The binder covered a largely helical surface of a tail assembly chaperone from Actinomycetes, where nonpolar side chains lay beside an acidic stretch leading into the C-terminal loop. It was a nanobody of 118 residues, and it reached this surface with all three of its CDR loops. Every structure and every change in binding described here was predicted by computation, and none was checked by measurement.

Target sequence, possibly one domain of the protein: MAILDFKTLLDEAEKAPAVELKGIKGESIKLRKFENLPGADFKAVLKYIDIIQDDKVSEAGKIDAMDKCLVAAADKKDALKLALEKLPMGARNKVFGVWMEDGEAGNS

Starting nanobody: QVQLVESGGGLVRPGGSLRLSCAASGSDLILLPGGWYRQAPGKQRELVARIDLMVITEYADSVKGRFTISRDNAKNAVYLQMNSLKPEDTAVYYCNALILRLKAEYYWGQGTQVTVSS

In silico complex, binder last:
């Protein structure tokens, strides 16, 4: 008989490596990796990646989708929404790039 | 399983052009950031060009203005247009990309030889 402890599974997910965005009112926000997202958040990320890839979507729409990917990945979603409103476009692109590229170092 | 397949390498004269292609094989995958690295004999592998999902690019200083990276999301492919080739560009060119299926993992291609010689 296999027994799984739900709290243990959640605790392991919270300890998983993440990109950390520091200095937001003295606190930090973690941007979780794809494999560590709750199912609803992972589905949201896939939806917004489709929007980013769609040539028919305006640049403003792609930027909105980029921000929504980050919010879906965040442990503190409301705090990230407010922080993104204050970031200029170049800095927002940098946050998105770092989060996207912080995949597992697959070099075996 | 997932593989990155490079093509387009070959022998070309100085001043010539080549177009490298890298395509991810497999189903139910998304090509995330990807790019090209190169390694000449006796040298370390170095970044040549990289492009992310927002079409933000990065180039090595030695290739700026001569090489152009692009991507085709429908084909899960990344391309490197190499113009004004020099003997110094001679190397094995490797595709590297982050591929999302259940999790995001980096993959390397097998490499394609580019030789620039008279």
């Amino acid at each position: 008989m296999a027994i799984l402890d739900f709290k243990t599974l959640l605790d392991e997910a919270e300890k998983a490596p993440a990109v950390e965005l520091k200095g937001i009112k003295g606190e930090s926000i973690k941007l979780r990796k794809f494999e560590n997202l709750p199912g609803a958040d992972f589905k949201a990320v896939l939806k917004y990646i489709d929007i980013i890839q769609d040539d028919k979507v305006s640049e403003a729409g792609k930027i909105d989708a980029m921000d929504k990917c980050l919010v879906a990945a965040a442990d503190k979603k409301d705090a990230l929404k407010l922080a993104l409103e204050k970031l200029p476009m170049g800095a927002r692109n940098k946050v998105f790039g770092v989060w996207m590229e912080d995949g597992e170092a697959g070099n075996s | 399983q997932v593989q990155l397949v490079e093509s387009g390498g070959g022998l070309v004269r100085p001043g010539g052009s080549l177009r490298l292609s890298c395509a991810a094989s497999g189903s139910d995958l998304i090509l995330l950031p990807g790019g090209w690295y190169r390694q000449a004999p006796g040298k370390q592998r170095e970044l040549v060009a990289r492009i992310d999902l927002m079409v933000i690019t990065e180039y090595a200083d030695s290739v700026k203005g001569r090489f152009t990276i692009s991507r085709d999301n429908a084909k899960n492919a990344v391309y490197l247009q190499m113009n004004s080739l020099k003997p110094e560009d001679t190397a094995v060119y490797y595709c590297n990309a982050l591929i999302l299926r259940l999790k995001a993992e980096y993959y390397w291609g097998q490499g394609t030889q580019v030789t620039v010689s008279s």

Residues were numbered sequentially along each chain, without an antibody numbering scheme. Mutations always refer to the binder. Each candidate was built from the current lead and compared with it, beginning with the starting nanobody.

Given p.Leu53Phe in CDR2, the first candidate was expected to fall far short of the current lead in binding the target. Leu53 had rested against target Ile52 and Gln53, whereas the mutant could not be placed reliably on the target. Both side chains are nonpolar, so the larger, rigid ring may simply have fitted this helical site poorly.

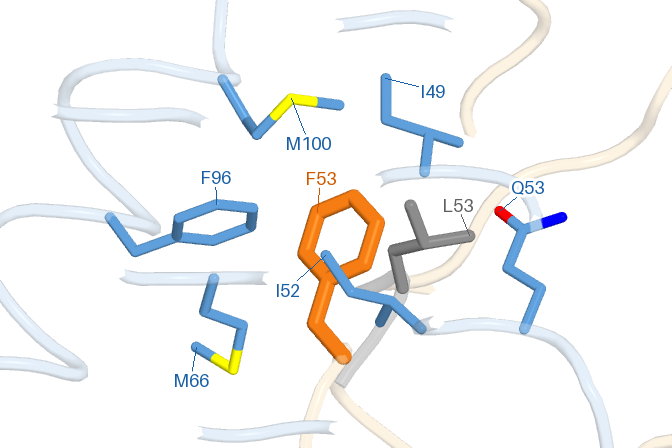
The site of p.Leu53Phe, with the old side chain in gray, the new one in orange and target residues, including Ile52, Gln53 and Phe96, in blue. Only one of the repeated predictions is pictured each time, with dashes for its possible hydrogen bonds; only those that persist from model to model count as bonds in the text.

The p.Ile56Lys form of the binder was predicted to grip the target far less tightly. Ile56, also in CDR2, had leaned on target Asn93, and with lysine no dependable binding arrangement emerged. A positive charge was probably a poor substitute for a nonpolar surface so near target Lys94.

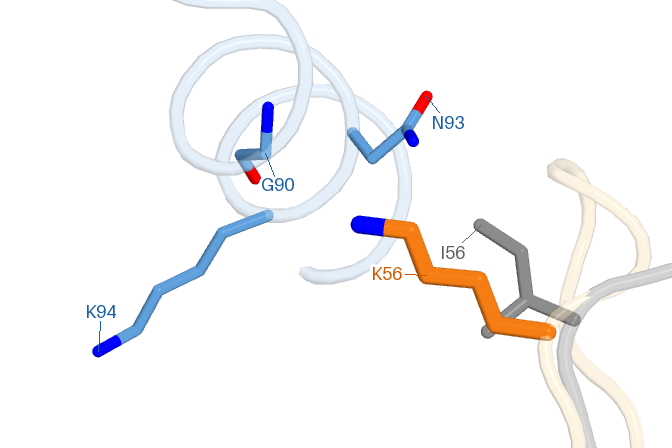
The p.Ile56Lys variant laid onto the earlier design's pose, with target Gly90, Asn93 and Lys94.

The candidate combining p.Ile30Tyr and p.Pro33Ala in CDR1 with p.Ala104Arg in CDR3 behaved in the model as an improved binder. Tyr30 kept isoleucine's contact with target Ile49, extended to Leu46 and Asp50, and hydrogen-bonded to Asp50. Ala33 only grazed target Glu101, where proline had touched both Met100 and Glu101. Binder residue 104, previously touching only target Phe34, now also formed salt bridges with Glu35 and Asp102 and hydrogen bonds to the backbone of Trp99 and Met100. Arginine seemed well matched to this acidic site, although the gain could not be assigned to any one mutation. All three were carried forward in the new lead.

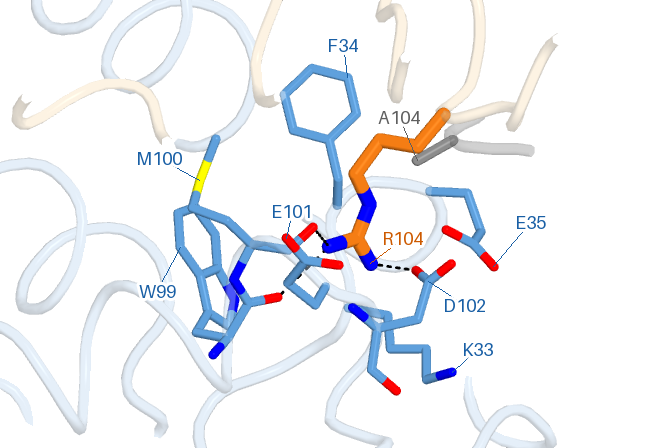
The site of p.Ala104Arg, with target Phe34, Glu35, Trp99, Met100 and Asp102.

The p.Arg104Trp variant was predicted to engage the target less strongly than the current lead did. Tryptophan lay against target Phe34, Trp99 and Met100, but arginine's salt bridges and backbone hydrogen bonds were gone. Nonpolar bulk apparently could not replace a cationic hydrogen-bond donor here.

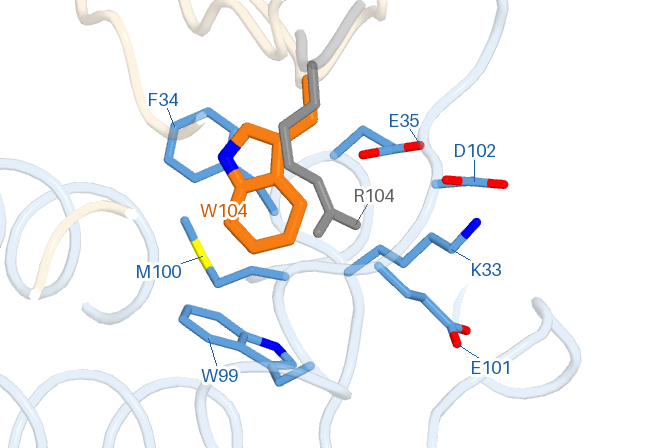
The site of p.Arg104Trp, with target Phe34, Glu35, Trp99 and Met100.

Given p.Tyr30Ile, p.Met54Leu and p.Arg104Pro, the next candidate was expected to bind more weakly than the current lead. Ile30 retained only target Ile49, and Pro104 only target Phe34. In CDR2, Leu54 still met target Met66 and Phe96 but missed Ile52 and Ile63, which the longer methionine had reached. Each mutation removed contacts, so any of them could have contributed.

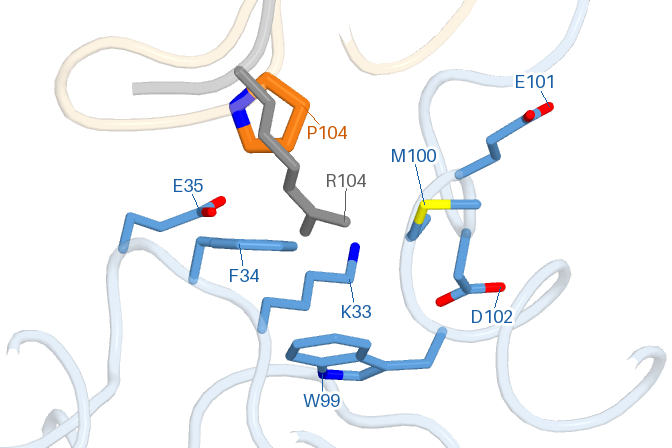
The site of p.Arg104Pro, with target Phe34, Glu35, Met100 and Asp102.

The p.Ala33Asp form was modelled as holding the target far less tightly. Ala33 had sat at the edge of target Glu101, and the aspartate variant gave no trustworthy complex. Repulsion between neighbouring carboxylates was a likely cause.

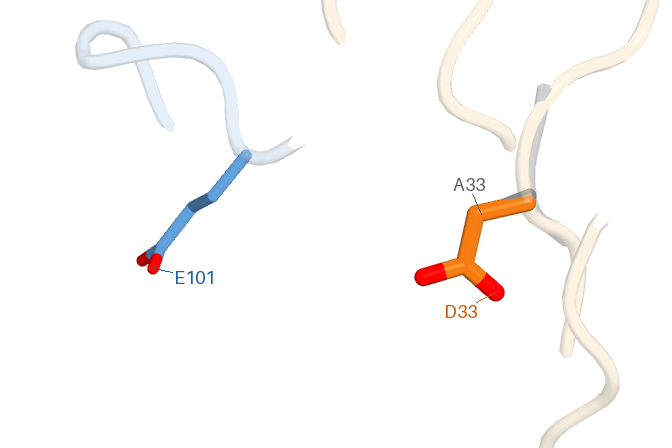
The site of p.Ala33Asp, with target Glu101.

The variant carrying p.Tyr30Ile, p.Ile56Ser and p.Arg104Pro behaved as a severely compromised binder in the prediction. Its position on the target was unresolved. It lacked the side chains that had bonded to target Asp50 and Glu35, and a small polar serine replaced the isoleucine beside target Asn93. The earlier candidate with Ile30 and Pro104 had suffered less, which cast suspicion on Ser56, although the two also differed at binder position 54.

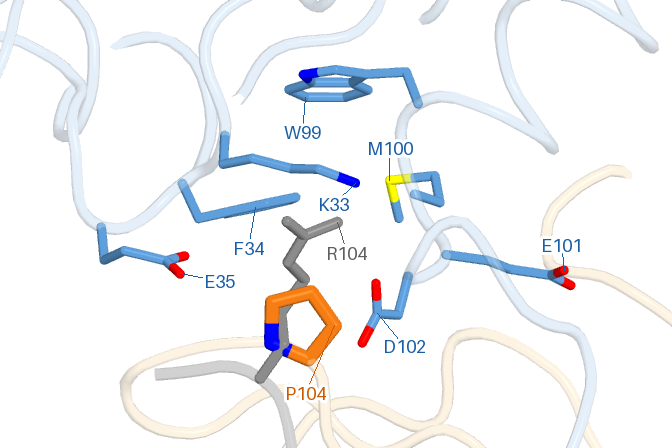
The site of p.Arg104Pro in this candidate, with target Phe34, Glu35, Trp99 and Met100.

With p.Leu98Ile and p.Arg104Lys, both in CDR3, the binder was predicted to engage the target about as strongly as the current lead did. Ile98 preserved leucine's contact with target Glu101. Lys104 lost the salt bridges, but still lay along target Phe34 and Met100 and donated hydrogen bonds to the backbone of Met100 and Asp102. This suggested that a long cationic side chain reaching the backbone mattered more than any particular salt bridge. Neither mutation was carried forward.

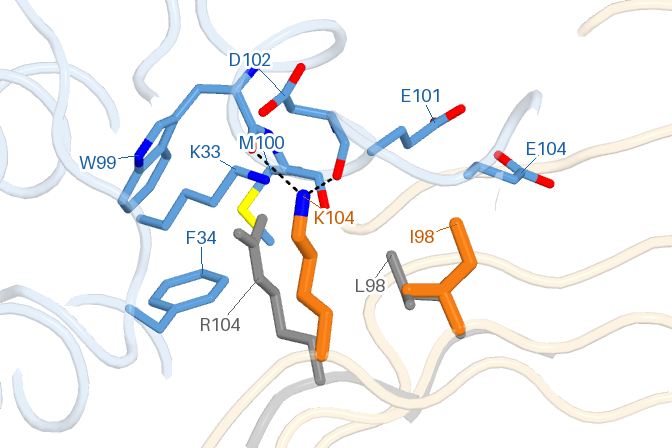
The sites of p.Arg104Lys and p.Leu98Ile, with target Phe34, Met100, Glu101 and Asp102.

Given p.Arg104Ile and p.Tyr106Ile, the variant was expected to fall short of the current lead in binding. Ile104 touched target Phe34, Met100 and Gly103, while Ile106 lost tyrosine's hydrogen bond to target Glu101. Binder CDR3 formed backbone-to-backbone hydrogen bonds with target Glu104 and Gly106, but these apparently did not make up for the lost side-chain bonds.

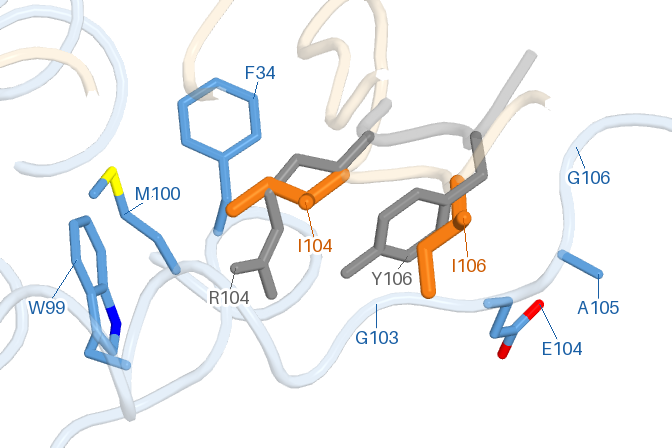
The sites of p.Arg104Ile and p.Tyr106Ile, with target Phe34, Met100, Glu104 and Gly106.

The p.Glu105Arg form was predicted to grip the target more tightly. Glu105 in CDR3 had made no lasting contact, whereas arginine settled against target Gly106. Nearby, binder Arg104 gained a backbone hydrogen bond to target Glu35 and lost its salt bridge with Asp102. The direct gain in contact was modest, so reversing a negative charge near the target's acidic loop may have mattered more. This candidate became the current lead.

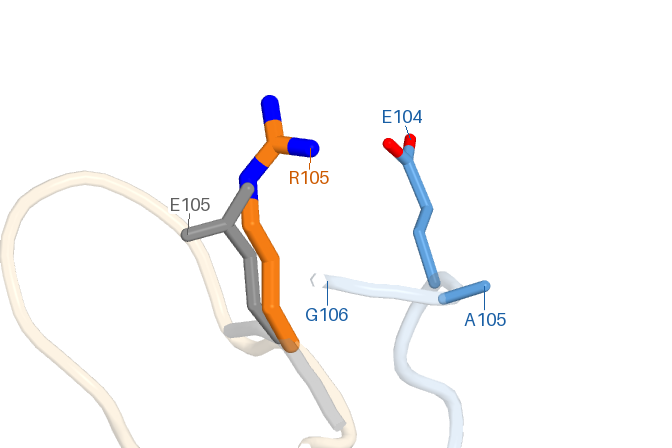
The site of p.Glu105Arg, with target Glu104, Ala105 and Gly106.

The candidate with p.Arg50Gln, p.Leu98Ile and p.Lys103Arg behaved computationally as a badly compromised binder. In CDR2, Gln50 lost arginine's salt bridge with target Glu101 and found no steady partner. Ile98 still touched that glutamate, while Arg103 in CDR3 only skimmed target Glu35, against which lysine had rested. Because Ile98 had been tolerated in an earlier combination, the missing salt bridge was the chief suspect, though it was not tested alone.

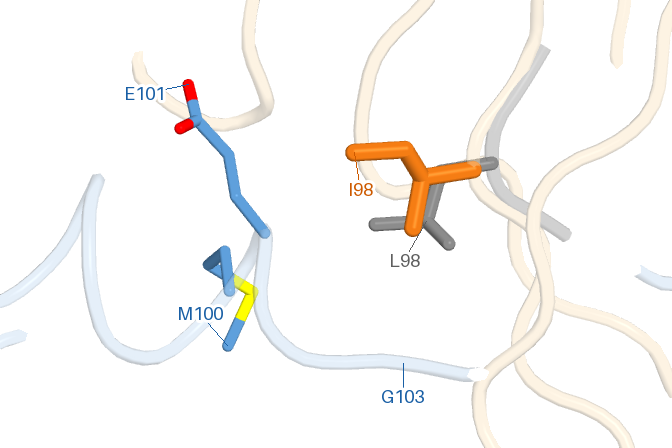
The site of p.Leu98Ile, with target Met100, Glu101 and Gly103.

The variant pairing p.Tyr30Phe with p.Tyr106His was predicted to engage the target less strongly than the current lead did. Phe30 stayed against target Ile49 and Asp50, but lost Leu46 and, lacking a hydroxyl, the hydrogen bond to Asp50. His106 kept the backbone pairing with target Glu104 and Gly106 but lost the hydrogen bond that Tyr106 now made to the backbone of Glu101. Either loss could have explained the result.

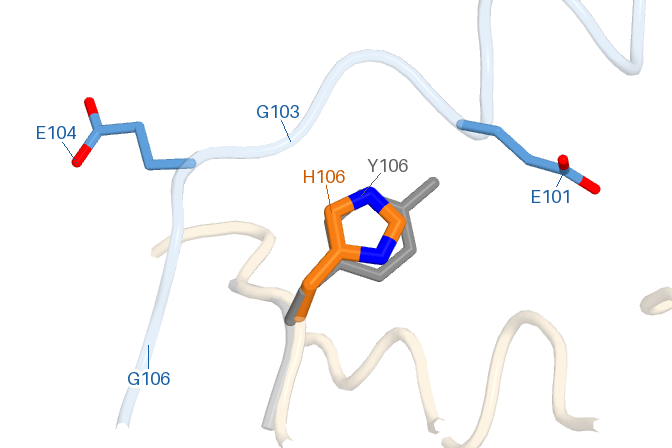
The site of p.Tyr106His, with target Glu101, Gly103, Glu104 and Gly106.

Given p.Tyr106His alone, the binder was expected to trail the current lead in affinity. Histidine again touched target Gly103 and preserved the backbone pairing, but made no bond to the backbone of target Glu101, presumably because it was too short. This mutation was thus sufficient for a predicted loss, leaving the effect of binder Phe30 in the previous candidate uncertain.

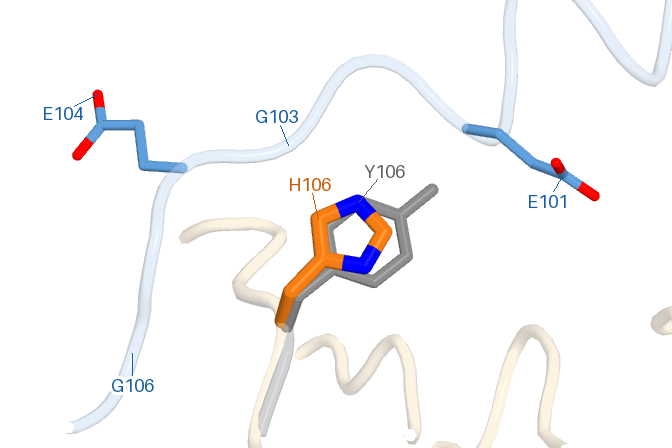
The site of the single mutation p.Tyr106His, with target Glu101, Gly103, Glu104 and Gly106.

The p.Leu98Lys form was computed to hold the target far less tightly. Leu98 had lain against target Glu101, and the lysine variant found no convincing placement. Although an opposite charge might have seemed attractive, leucine probably supplied a compact nonpolar support for the glutamate, whose charge was already paired with binder Arg50.

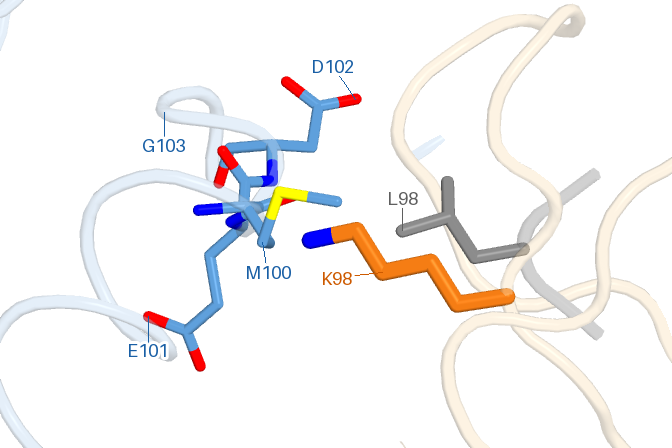
The site of p.Leu98Lys, with target Met100, Glu101, Asp102 and Gly103.

The variant with p.Tyr30Leu, p.Leu32Lys and p.Arg104Leu behaved as a much poorer binder in the model. No reliable complex was obtained, so its contacts could not be read. Leucines could not reproduce the side-chain hydrogen bonds of binder Tyr30 and Arg104, and Lys32 put a charge where CDR1 had met nonpolar target Ile49 and Met100. All three mutations were plausible liabilities.

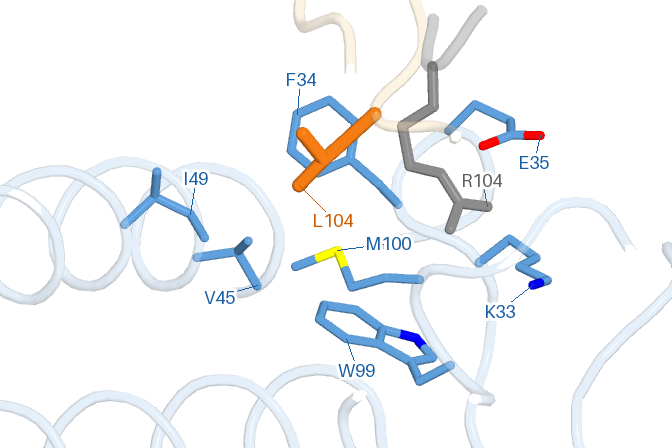
The site of p.Arg104Leu, with target Phe34, Glu35, Trp99 and Met100.

With p.Leu32Val, p.Asp52Gln and p.Tyr106Gln, the binder was predicted to engage the target far less strongly than the current lead did. In CDR2, Gln52 replaced a like-charge approach to target Glu101 with a hydrogen bond, a seemingly favorable exchange. However, the shorter Val32 lost target Ile49, Gln106 lost the bond to the backbone of target Glu101, and binder Met54 parted from target Met66 and Phe96. These losses apparently outweighed any local benefit.

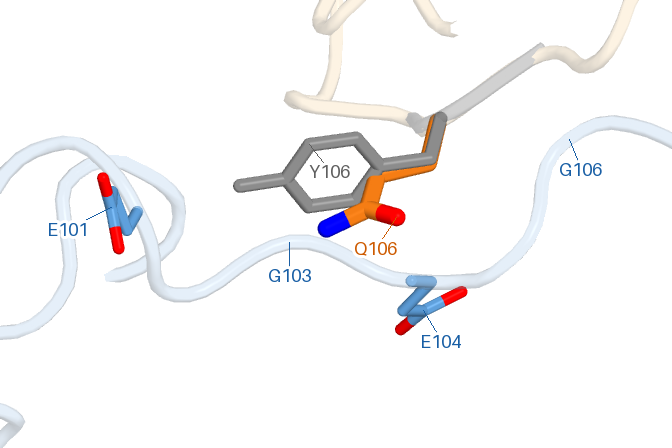
The site of p.Tyr106Gln, with target Glu101, Gly103, Glu104 and Gly106.

Given p.Ile56Val, p.Arg104His and p.Tyr106Asn, the candidate was expected to fall well below the current lead in binding. Val56 scarcely reached target Asn93, His104 left target Phe34 and Glu35 for Ala105 and Gly106, and Asn106 retained only backbone pairing with target Gly106. The whole binder shifted, separating its Arg50 and Leu98 from target Glu101. Shortening several side chains at once had probably removed the anchors that fixed its orientation.

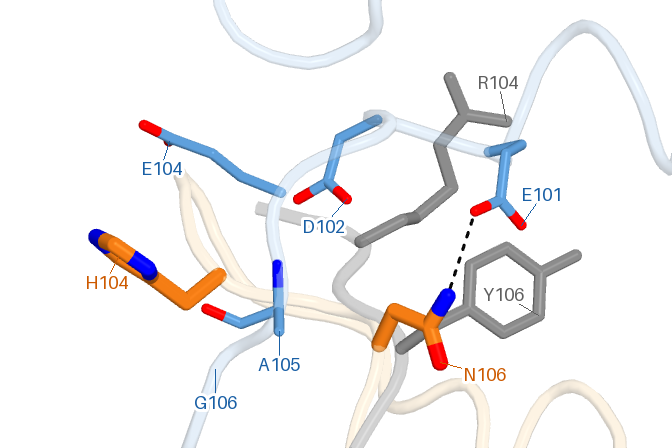
The sites of p.Arg104His and p.Tyr106Asn, with the old binder laid onto the new pose beside target Glu101, Asp102, Ala105 and Gly106.

The form carrying p.Ala33Pro, p.Arg104Glu and p.Arg105Glu was predicted to grip the target far less tightly. The model could not settle on a bound arrangement. Pro33, beside target Glu101, and Glu105 had both been present in the starting nanobody, but Glu104 newly placed a negative charge where arginine had paired with target Glu35. Repulsion between an acidic CDR3 and an acidic target surface was a reasonable explanation.

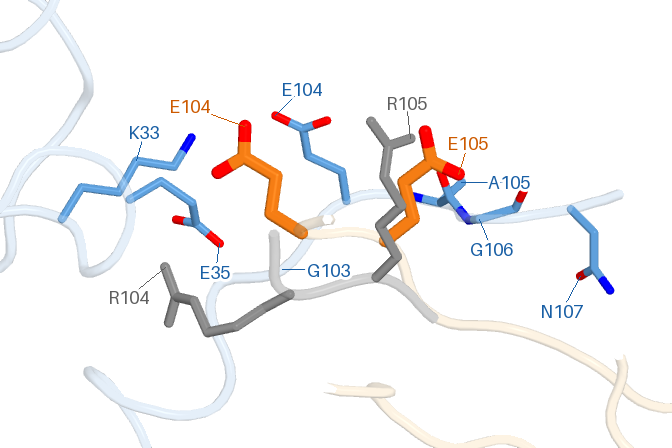
The p.Arg104Glu and p.Arg105Glu side chains, with the variant laid onto the earlier design's pose beside target Glu35, Glu104 and Gly106.

The variant with p.Asp28Ile and p.Ile56Phe behaved in the prediction as an improved binder. Position 28 in CDR1 made no persistent contact with either side chain. Phe56 kept the contact with target Asn93 and extended to Met89, while binder Asp52 gained a hydrogen bond to that asparagine. Binder Leu31 and Asn73 lost hydrogen bonds to target Gln53. The larger nonpolar ring offered the more direct explanation, but removing the charge of Asp28 might also have helped. Both mutations were kept.

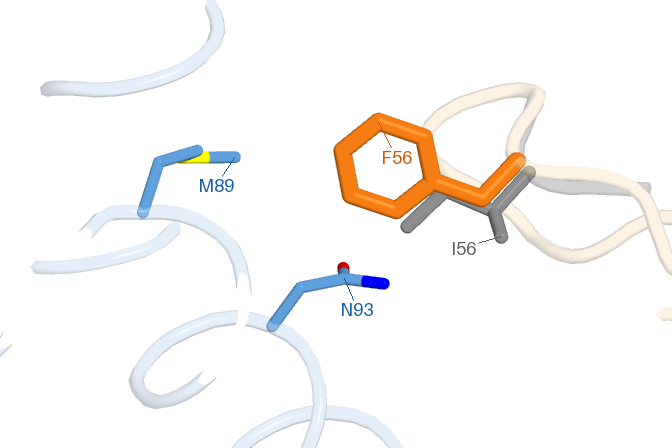
The site of p.Ile56Phe, with target Met89 and Asn93.

This last candidate was the best overall, carrying p.Asp28Ile, p.Ile30Tyr, p.Pro33Ala, p.Ile56Phe, p.Ala104Arg and p.Glu105Arg. It was predicted to bind far better than the starting nanobody, with moderate confidence in the modelled interface.

Final nanobody: QVQLVESGGGLVRPGGSLRLSCAASGSILYLLAGGWYRQAPGKQRELVARIDLMVFTEYADSVKGRFTISRDNAKNAVYLQMNSLKPEDTAVYYCNALILRLKRRYYWGQGTQVTVSS

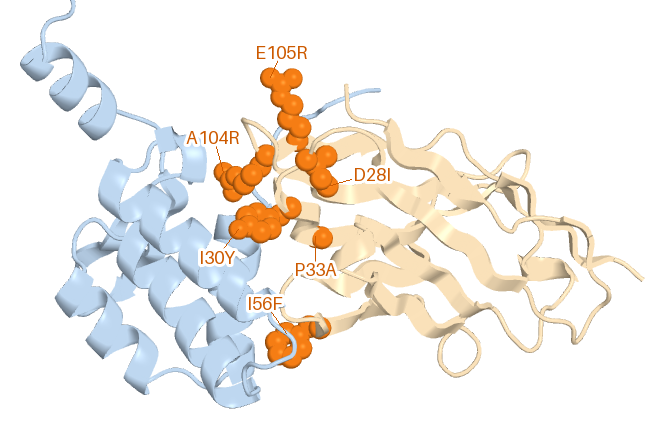
The whole final complex, with the target in pale blue, the binder in pale orange and the side chains that differ from the start as orange spheres.

Taken together, the predictions favored nonpolar side chains of suitable shape against the target's helices. Binder Leu53 and Met54 covered the patch around target Ile52, Ile63, Met66 and Phe96, Leu32 met target Met100, and a large nonpolar residue at binder position 56 reached target Met89 and Asn93. Tyrosine at binder position 30 combined contact with target Ile49 and a hydrogen bond to Asp50. Support for positions 30, 32 and 54, and for Phe56, came only from combined mutations.

Along the acidic stretch, the predictions favored positive charge and hydrogen-bond donors with enough reach. These were arginine, or perhaps lysine, at binder position 104 beside target Phe34, Glu35 and Met100, arginine at 105 beside the target's terminal loop, and tyrosine at 106. Target Glu101 was best served by a salt bridge from binder Arg50, with leucine or isoleucine at 98 and a small uncharged residue at 33. The predictions argued against acidic residues at binder positions 33, 104 and 105, lysine at 56 or 98, phenylalanine at 53, and replacements at 104 or 106 that gave up side-chain hydrogen bonds to the target's backbone.